# Designing a minibinder against a Clostridium DUF4325 protein

The target was a DUF4325 domain-containing protein from Clostridium.

Target sequence: MKIEKINVLCKYSINIEKNKFIIKGDGLFSKEDAEDYIKIFQNAIKTTDVKDLILIIDNGQFRMSFPDTKSFYENVCNAYINAEFKEKYIIMPENDIAKIQIRKNADRIFDYIKVISDINVIE

Starting binder sequence: GLTPEEQKEALTEEVATIVASISDKPAVENDAETVVEQIQEGASEELVDKLLEEIVEEVAAPEKKGQIPPVLEKLKAIARKIIKQNQ

Predicted structure:
């Protein structure tokens, strides 16, 4: 499976390769982009047998451009935690503001999902 | 006076407005709010400067990149004033 969307200031993709379910958000997400991203992810896990797949959340180039992001972070955190993947990993953004926002608004994710430096660590 | 939350909202709007003057992208009010919150929580001037640089350099329109230095100077001056007031 491969889903890819390219918007004005961002792009995102879901790509299943071998045993990996790779979701990548890159660029500057509006509120609409973020809401669309959650819907696409939720639909993908409904239509895919994910129990034997490794979730890799690649936020390396991820940014958000809208206010009041706390509910978005809570919703996506719950979606990632509740999805029945075999294992789950997250790549943190390079941007310091994005790191601060994730740690402030989605701190709970680190109890369930392991931080990695890049996808090649899992190979 | 203003409550800490009212001060945060006012300062966030001021920072975001200044950033918007050189941006061709959506205002990054969430990023401005994050920086103001860091200042209120006692972040160092060095960290605050780095965060402001990251916002401005990311969103500046290509044709307005020459305005980055004076805009950054203005933002850093605002940040210094607030940091000093909180000490």
């Amino acid at each position: 499976m491969k889903i890819e969307k390219i918007n004005v200031l961002c792009k995102y993709s879901i790509n299943i390769e071998k045993n990996k379910f790779i979701i990548k958000g890159d660029g500057l997400f509006s509120k609409e982009d973020a809401e669309d991203y959650i819907k696409i992810f939720q639909n993908a896990i409904k239509t895919t047998d994910v129990k034997d797949l490794i979730l890799i959340i690649d936020n390396g180039q991820f940014r958000m451009s809208f206010p009041d992001t706390k509910s978005f972070y809570e919703n996506v955190c719950n979606a990632y935690i509740n999805a029945e993947f075999k294992e789950k990993y997250i790549i943190m953004p390079e941007n310091d503001i994005a790191k601060i926002q994730i740690r402030k608004n989605a701190d709970r994710i680190f109890d369930y999902i392991k931080v990695i430096s890049d996808i090649n660590v899992i190979e | 006076g203003l409550t800490p939350e009212e001060q945060k909202e006012a300062l966030t709007e001021e920072v975001a407005t200044i950033v918007a003057s050189i941006s061709d992208k959506p205002a990054v009010e969430n990023d401005a709010e994050t920086v103001v919150e860091q200042i209120q929580e006692g972040a160092s001037e060095e960290l605050v400067d780095k965060l402001l640089e990251e916002i401005v350099e990311e969103v500046a329109a290509p044709e307005k990149k020459g305005q980055i230095p004076p805009v950054l100077e203005k933002l850093k001056a605002i940040a210094r004033k607030i940091i000093k007031q909180n000490q």

All structures and effects on binding described here were computed, and none was measured in a laboratory.

## The contacts around target D96 and I97

The first mutant combined E54Q and V59Y in the binder's third helix, and its predicted affinity rose. Binder E54 had placed a negative charge beside the target's acidic D96. Glutamine kept the hydrogen bond to the D96 backbone and added one to its side chain, although the bond to target N95 was lost. Binder Y59 only grazed target L28, where valine had made no steady contact. Relief of charge repulsion was a plausible cause, but neither replacement was tested alone. This mutant became the parent sequence.

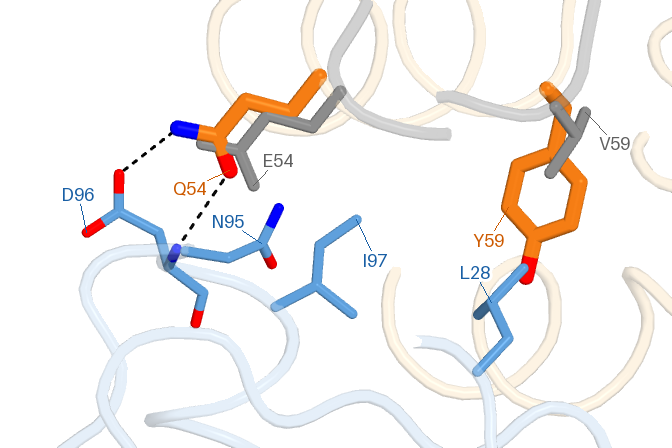
E54Q and V59Y near target L28, N95, D96 and I97, with old side chains gray, new ones orange and target residues blue. Here and below, any dashes link polar atoms that lie close in one sampled model; a bond that most other predictions lack is treated as absent in the text.

With E37Q in the second helix and L51Q in the third, predicted affinity fell sharply. Binder E37 had formed a salt bridge with target K104, and binder L51 had rested against target D96, I97 and I100. The mutant gave no reliable model of the complex, so losing the charge, the hydrophobic side chain or both could have been responsible.

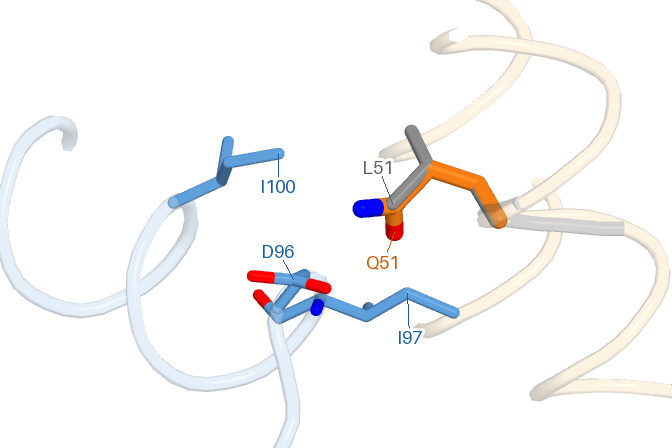
L51Q, laid onto the parent's pose, with target D96, I97 and I100.

L51V alone came out far behind in the prediction, again without a dependable binding arrangement. Valine is hydrophobic like leucine, but shorter and branched next to the backbone. The result suggested that binder position 51 needed leucine's reach or shape to cover target I97 and I100.

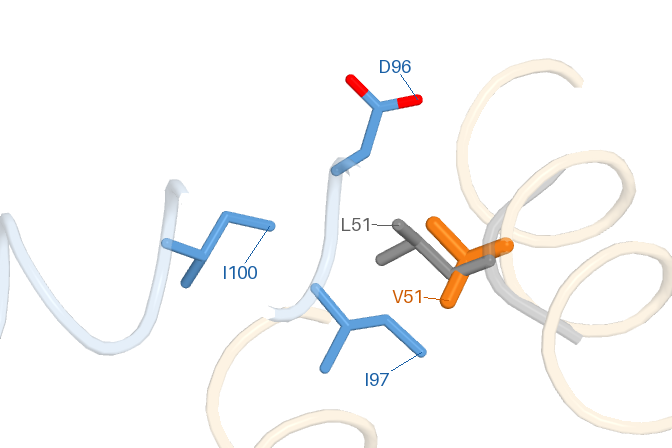
L51V, superimposed on the parent's pose, with target D96, I97 and I100.

Pairing Q38V with L51Y also brought a steep fall in predicted affinity. Binder Q38, in the second helix, had shared target I100 with binder L51, so this mutant shortened one partner of that isoleucine and enlarged the other. Its placement on the target was too uncertain to reveal new contacts.

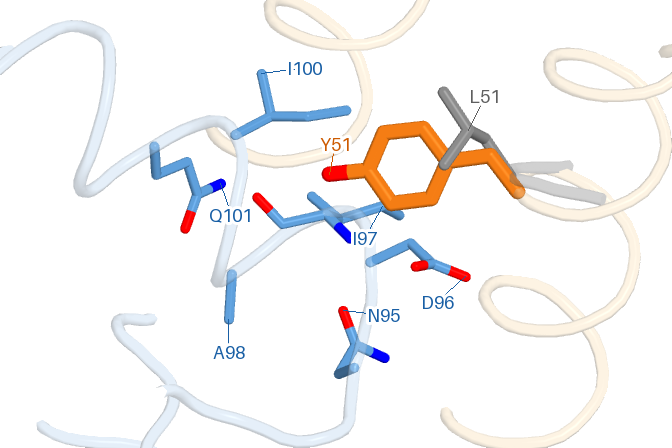
L51Y, laid onto the parent's pose, with target N95 to A98, I100 and Q101.

A mutant carrying K25N and L51Y came out behind in the prediction. Binder Y51 touched target D96, I97 and I100, as leucine had, while N25 in the second helix only brushed target L28, against which lysine had packed. The neighboring binder P26 lost target L9. A ring could evidently be accommodated at position 51, though perhaps with a poorer fit. The parent sequence still carried only E54Q and V59Y.

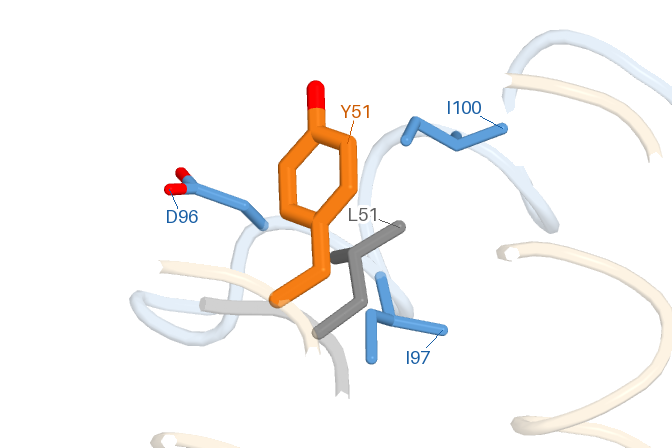
L51Y beside target D96, I97 and I100.

## The target loops and the binder's periphery

Predicted affinity rose with A20P and E58F. Binder position 20, in a loop, made no steady target contact as either alanine or proline. In the third helix, binder E58 had formed a salt bridge with target R63; phenylalanine gave this up but still lay against R63 and also reached target L28. Binder D31 gained a hydrogen bond to target S65.

An aromatic ring suits a surface made of leucine and arginine, which may explain the gain, although proline could have helped by stiffening the loop. Both replacements entered the parent sequence.

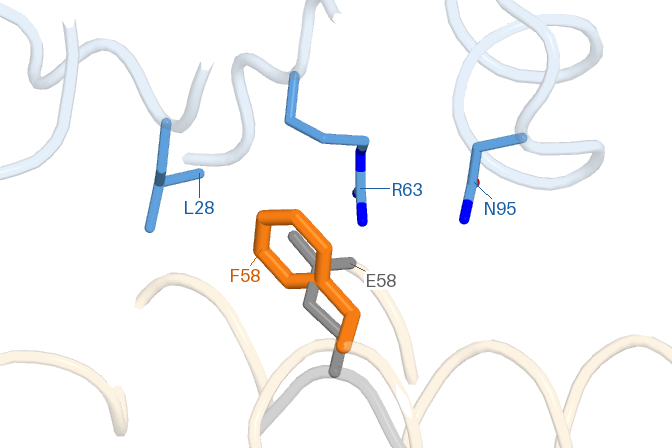
E58F with target L28, R63 and N95.

The mutant with D31N and F58W came out far behind in the prediction. Binder D31, in the second helix, had made a salt bridge to target R63 and hydrogen bonds to target S65 and Q101. Asparagine, similar in size but neutral, retained only the packing against target I97. Binder W58 stayed on R63 but touched target G27 instead of L28. The broken polar network was a likely cause, though the larger ring may have contributed.

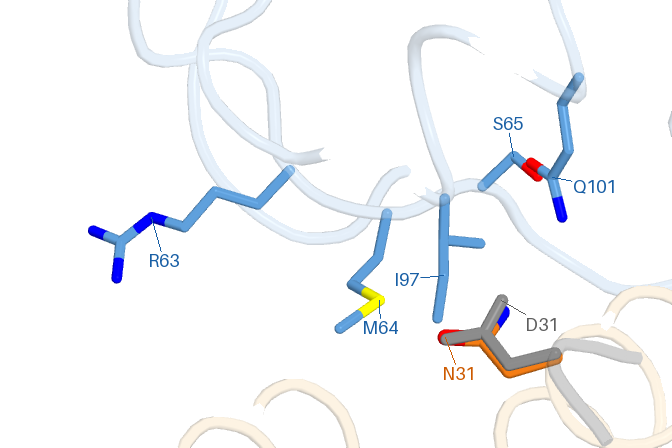
D31N with target R63, M64, S65, I97 and Q101.

D24L, near the start of the binder's second helix, raised predicted affinity. Aspartate had lightly touched target L9 and L28, and leucine did the same while also grazing target F66. Elsewhere, binder Q54 gained contact with target N95, while binder T34 lost its packing on target I97. These modest changes said little, but a nonpolar side chain probably suited the hydrophobic neighbors better than a charge did. D24L was carried into the parent sequence.

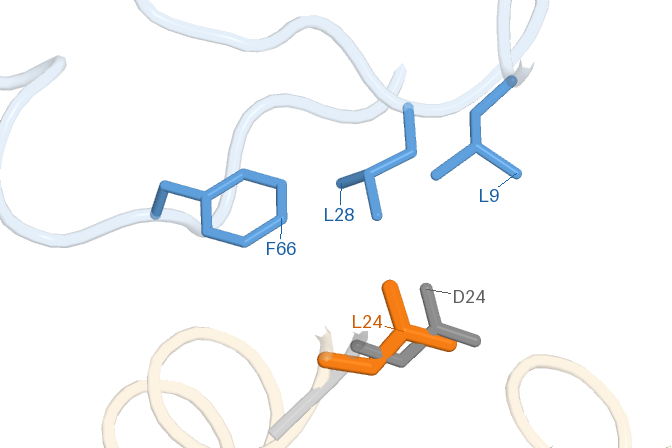
D24L with target L9, L28 and F66.

Predicted affinity fell when L51Y was combined with F58Y. Both binder tyrosines kept their predecessors' partners: target D96, I97 and I100 for position 51, and target L28 and R63 for position 58. However, binder N30 and D31 lost their hydrogen bonds to target S65, whose backbone bonded to binder A27 instead. The added bulk may have disturbed how the second helix sat, but the two replacements could not be separated.

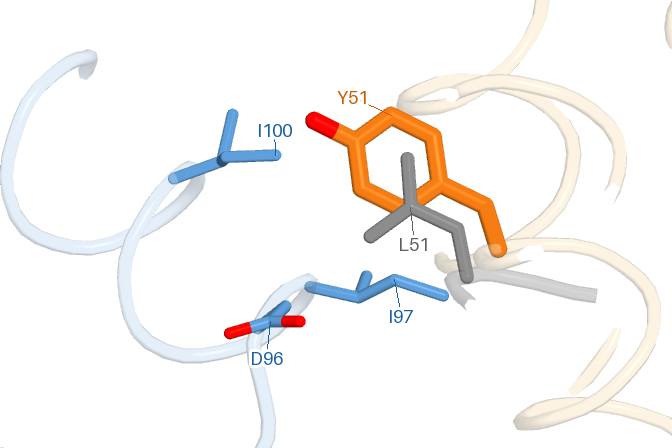
L51Y against target D96, I97 and I100.

E9N left predicted affinity essentially unchanged. Binder position 9 lay in the first helix, and neither side chain made steady contact with the target. Binder A27 and N30 rearranged their contacts around target S65 and F66 with no evident net effect, and the replacement was not kept.

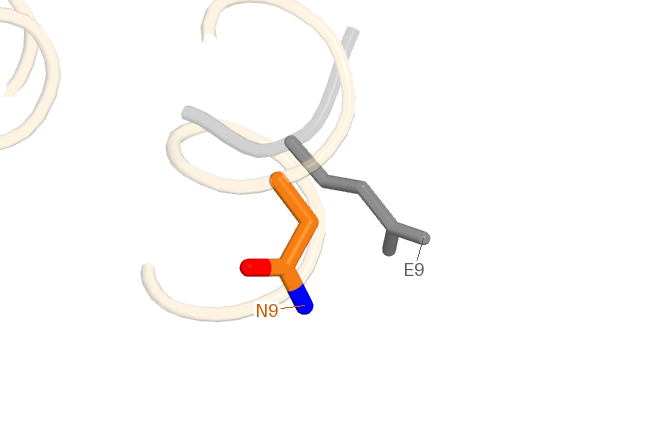
E9N, with no target residue close enough to be drawn.

## Charge and shape along the two contact helices

Together, D31Q and K50N caused a large fall in predicted affinity. Binder Q31 still touched target I97 but lost the aspartate's bonds to target R63, S65 and Q101. In the third helix, binder K50 had formed a salt bridge with target D96, whereas asparagine made no steady contact. A new salt bridge between binder E41 and target K104 did not compensate. As with D31N, the loss was consistent with a need for the negative charge at position 31, but a second replacement prevented a firm attribution.

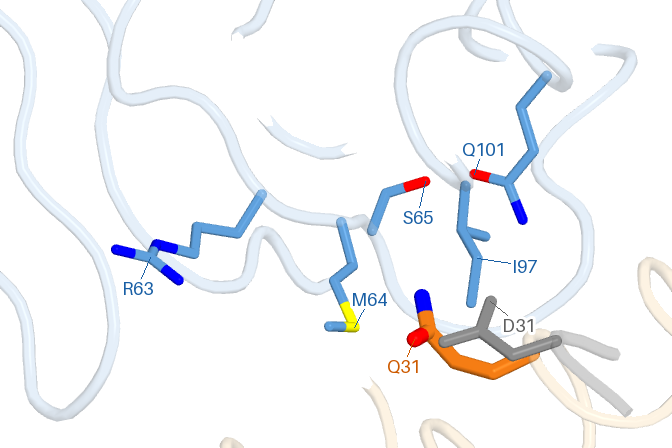
D31Q with target R63, M64, S65, I97 and Q101.

The mutant bearing S23G and I55V came out about level with the parent sequence in the prediction. Binder G23, in the second helix, skimmed target F66 just as serine had, and binder V55, in the third, maintained isoleucine's contact with target I97. Binder T34 also regained I97. Position 55 thus seemed to tolerate shortening better than position 51, although neither replacement was retained.

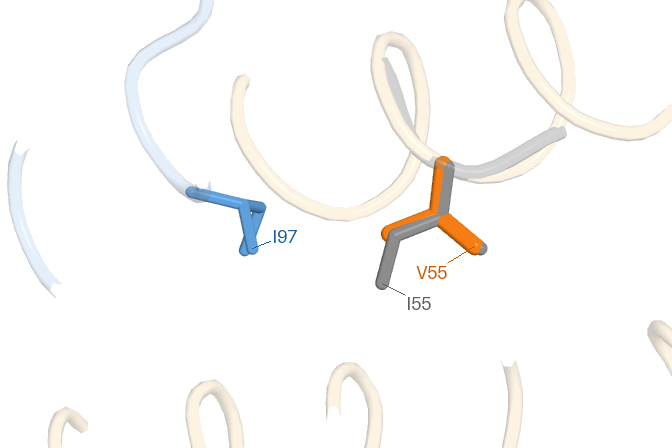
I55V beside target I97.

L51W with Y59K came out far behind in the prediction. Binder W51 still contacted target D96, I97 and I100. Binder K59 lay against target L28 but lacked tyrosine's light contacts with target R63 and S65. Meanwhile, binder A27 lost target S65 and F66, and binder N30 lost its bond to the S65 backbone. The bulky tryptophan may have pushed the second helix away from that loop, though the lysine could also have mattered.

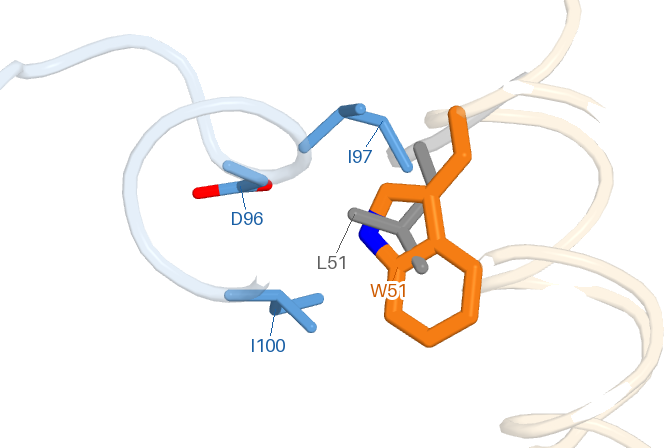
L51W with target D96, I97 and I100.

Predicted affinity fell steeply for L51I combined with F58I. Binder I51 kept target D96 and I97 but no longer reached I100, while binder I58 kept target R63 and lost L28. The hydrogen bond from binder T34 to target Q101 also disappeared. Both positions remained hydrophobic, which pointed to shape as the problem: isoleucine apparently covered less of the target than either original side chain.

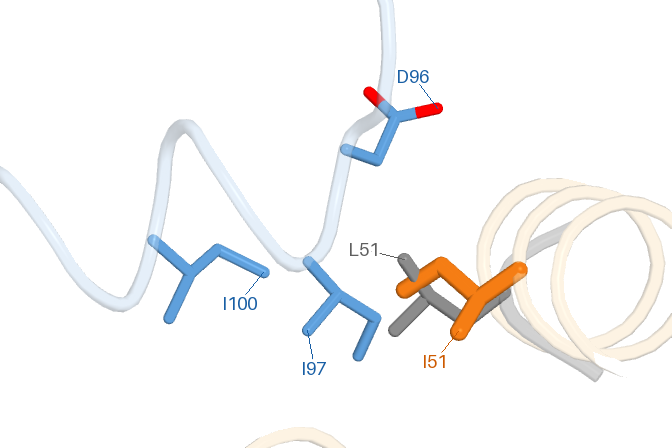
L51I with target D96, I97 and I100.

K50E on its own lowered predicted affinity. The binder's salt bridge to target D96 gave way to a close approach between like charges, and binder Q54 lost its packing against target N95. Because no other replacement accompanied it, this mutant gave the most direct evidence that an acid was poorly suited to the neighborhood of D96.

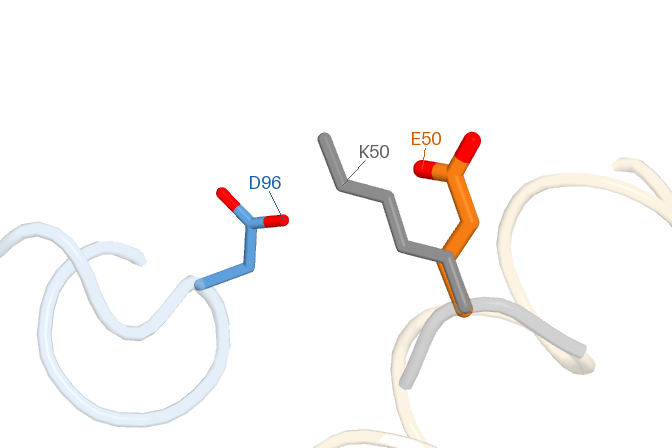
K50E beside target D96.

Restoring the starting residues through L24D and Q54E put the mutant far behind in the prediction. Binder D24 made no steady contact, giving up leucine's light touch on target L9, L28 and F66. Binder E54 kept the bond to the backbone of target D96 but lost the side-chain bond and the contact with target N95, and it again brought like charges together. The outcome agreed with the earlier gains at these positions without showing each one's share.

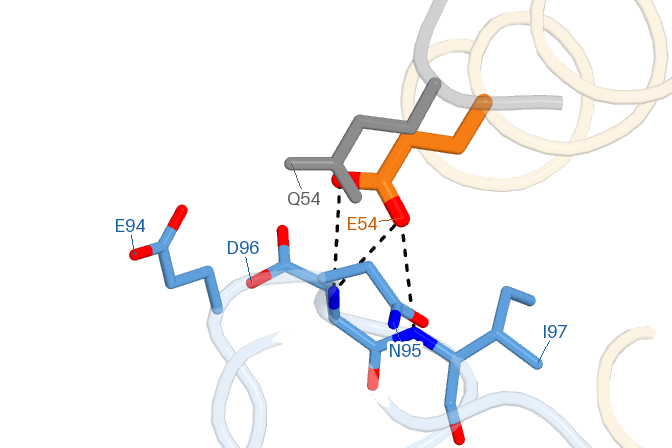
Q54E with target E94, N95, D96 and I97.

With K50Y and L51F, predicted affinity fell substantially. Binder Y50 exchanged the salt bridge to target D96 for a hydrogen bond and packing, while binder F51 touched target I97 and I100 but not D96. The binder shifted on the target, and its P26, A27 and N30 lost contacts with target P67, F66 and S65, respectively. Adjacent rings may have been too bulky for the parent's binding arrangement.

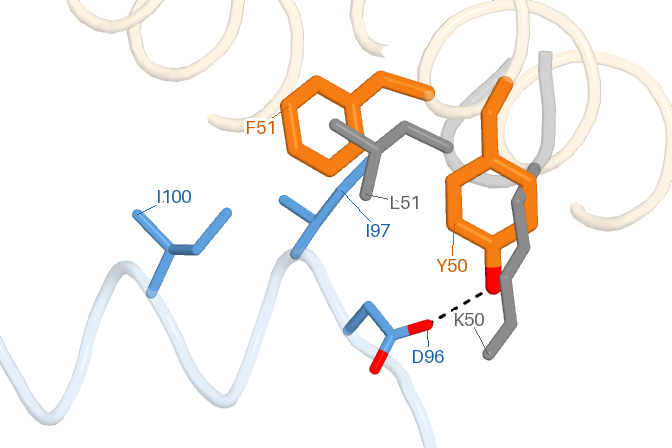
K50Y and L51F with target D96, I97 and I100.

## The interface as a whole

The best design was the parent sequence carrying A20P, D24L, E54Q, E58F and V59Y. It came out far ahead of the starting binder in the prediction, with a confidently modelled interface.

Final binder sequence: GLTPEEQKEALTEEVATIVPSISLKPAVENDAETVVEQIQEGASEELVDKLLEQIVEFYAAPEKKGQIPPVLEKLKAIARKIIKQNQ

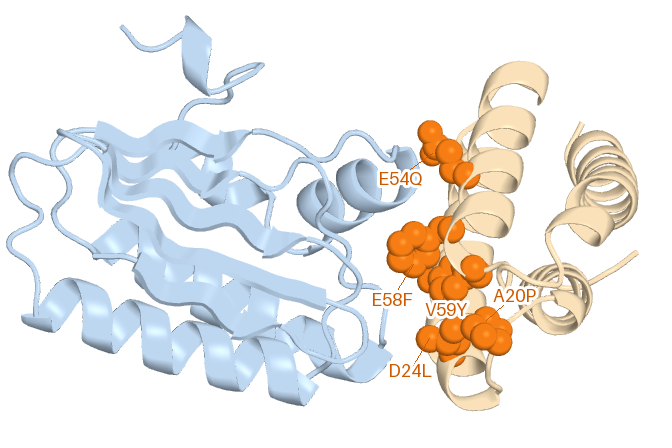
The final complex, with the target pale blue, the binder pale orange and side chains that differ from the start as orange spheres.

The predictions favored a hydrophobic center of closely matched shape, with binder L51, I55, T34 and Q38 covering target I97 and I100. Every mutant that replaced L51 came out behind, whether the new residue was polar, branched near the backbone or aromatic, although only valine was tested alone.

Around this center, the predictions favored complementary polar groups: binder D31 engaging target R63, S65 and Q101, and binder K50 and neutral Q54 facing target D96. Binder E37 paired with target K104, but its contribution was not isolated. Toward the target's loops, the preferred design set F58 against target L28 and R63 and placed nonpolar L24 near target L9, L28 and F66, while binder P26, A27 and N30 followed target S65 to P67.

The changes to avoid, according to the predictions, were acids at binder positions 24, 50 and 54 and any departure from leucine at 51. Neutral amides at 31 and substitutes for phenylalanine at 58 were also disfavored, though each was seen only alongside another replacement.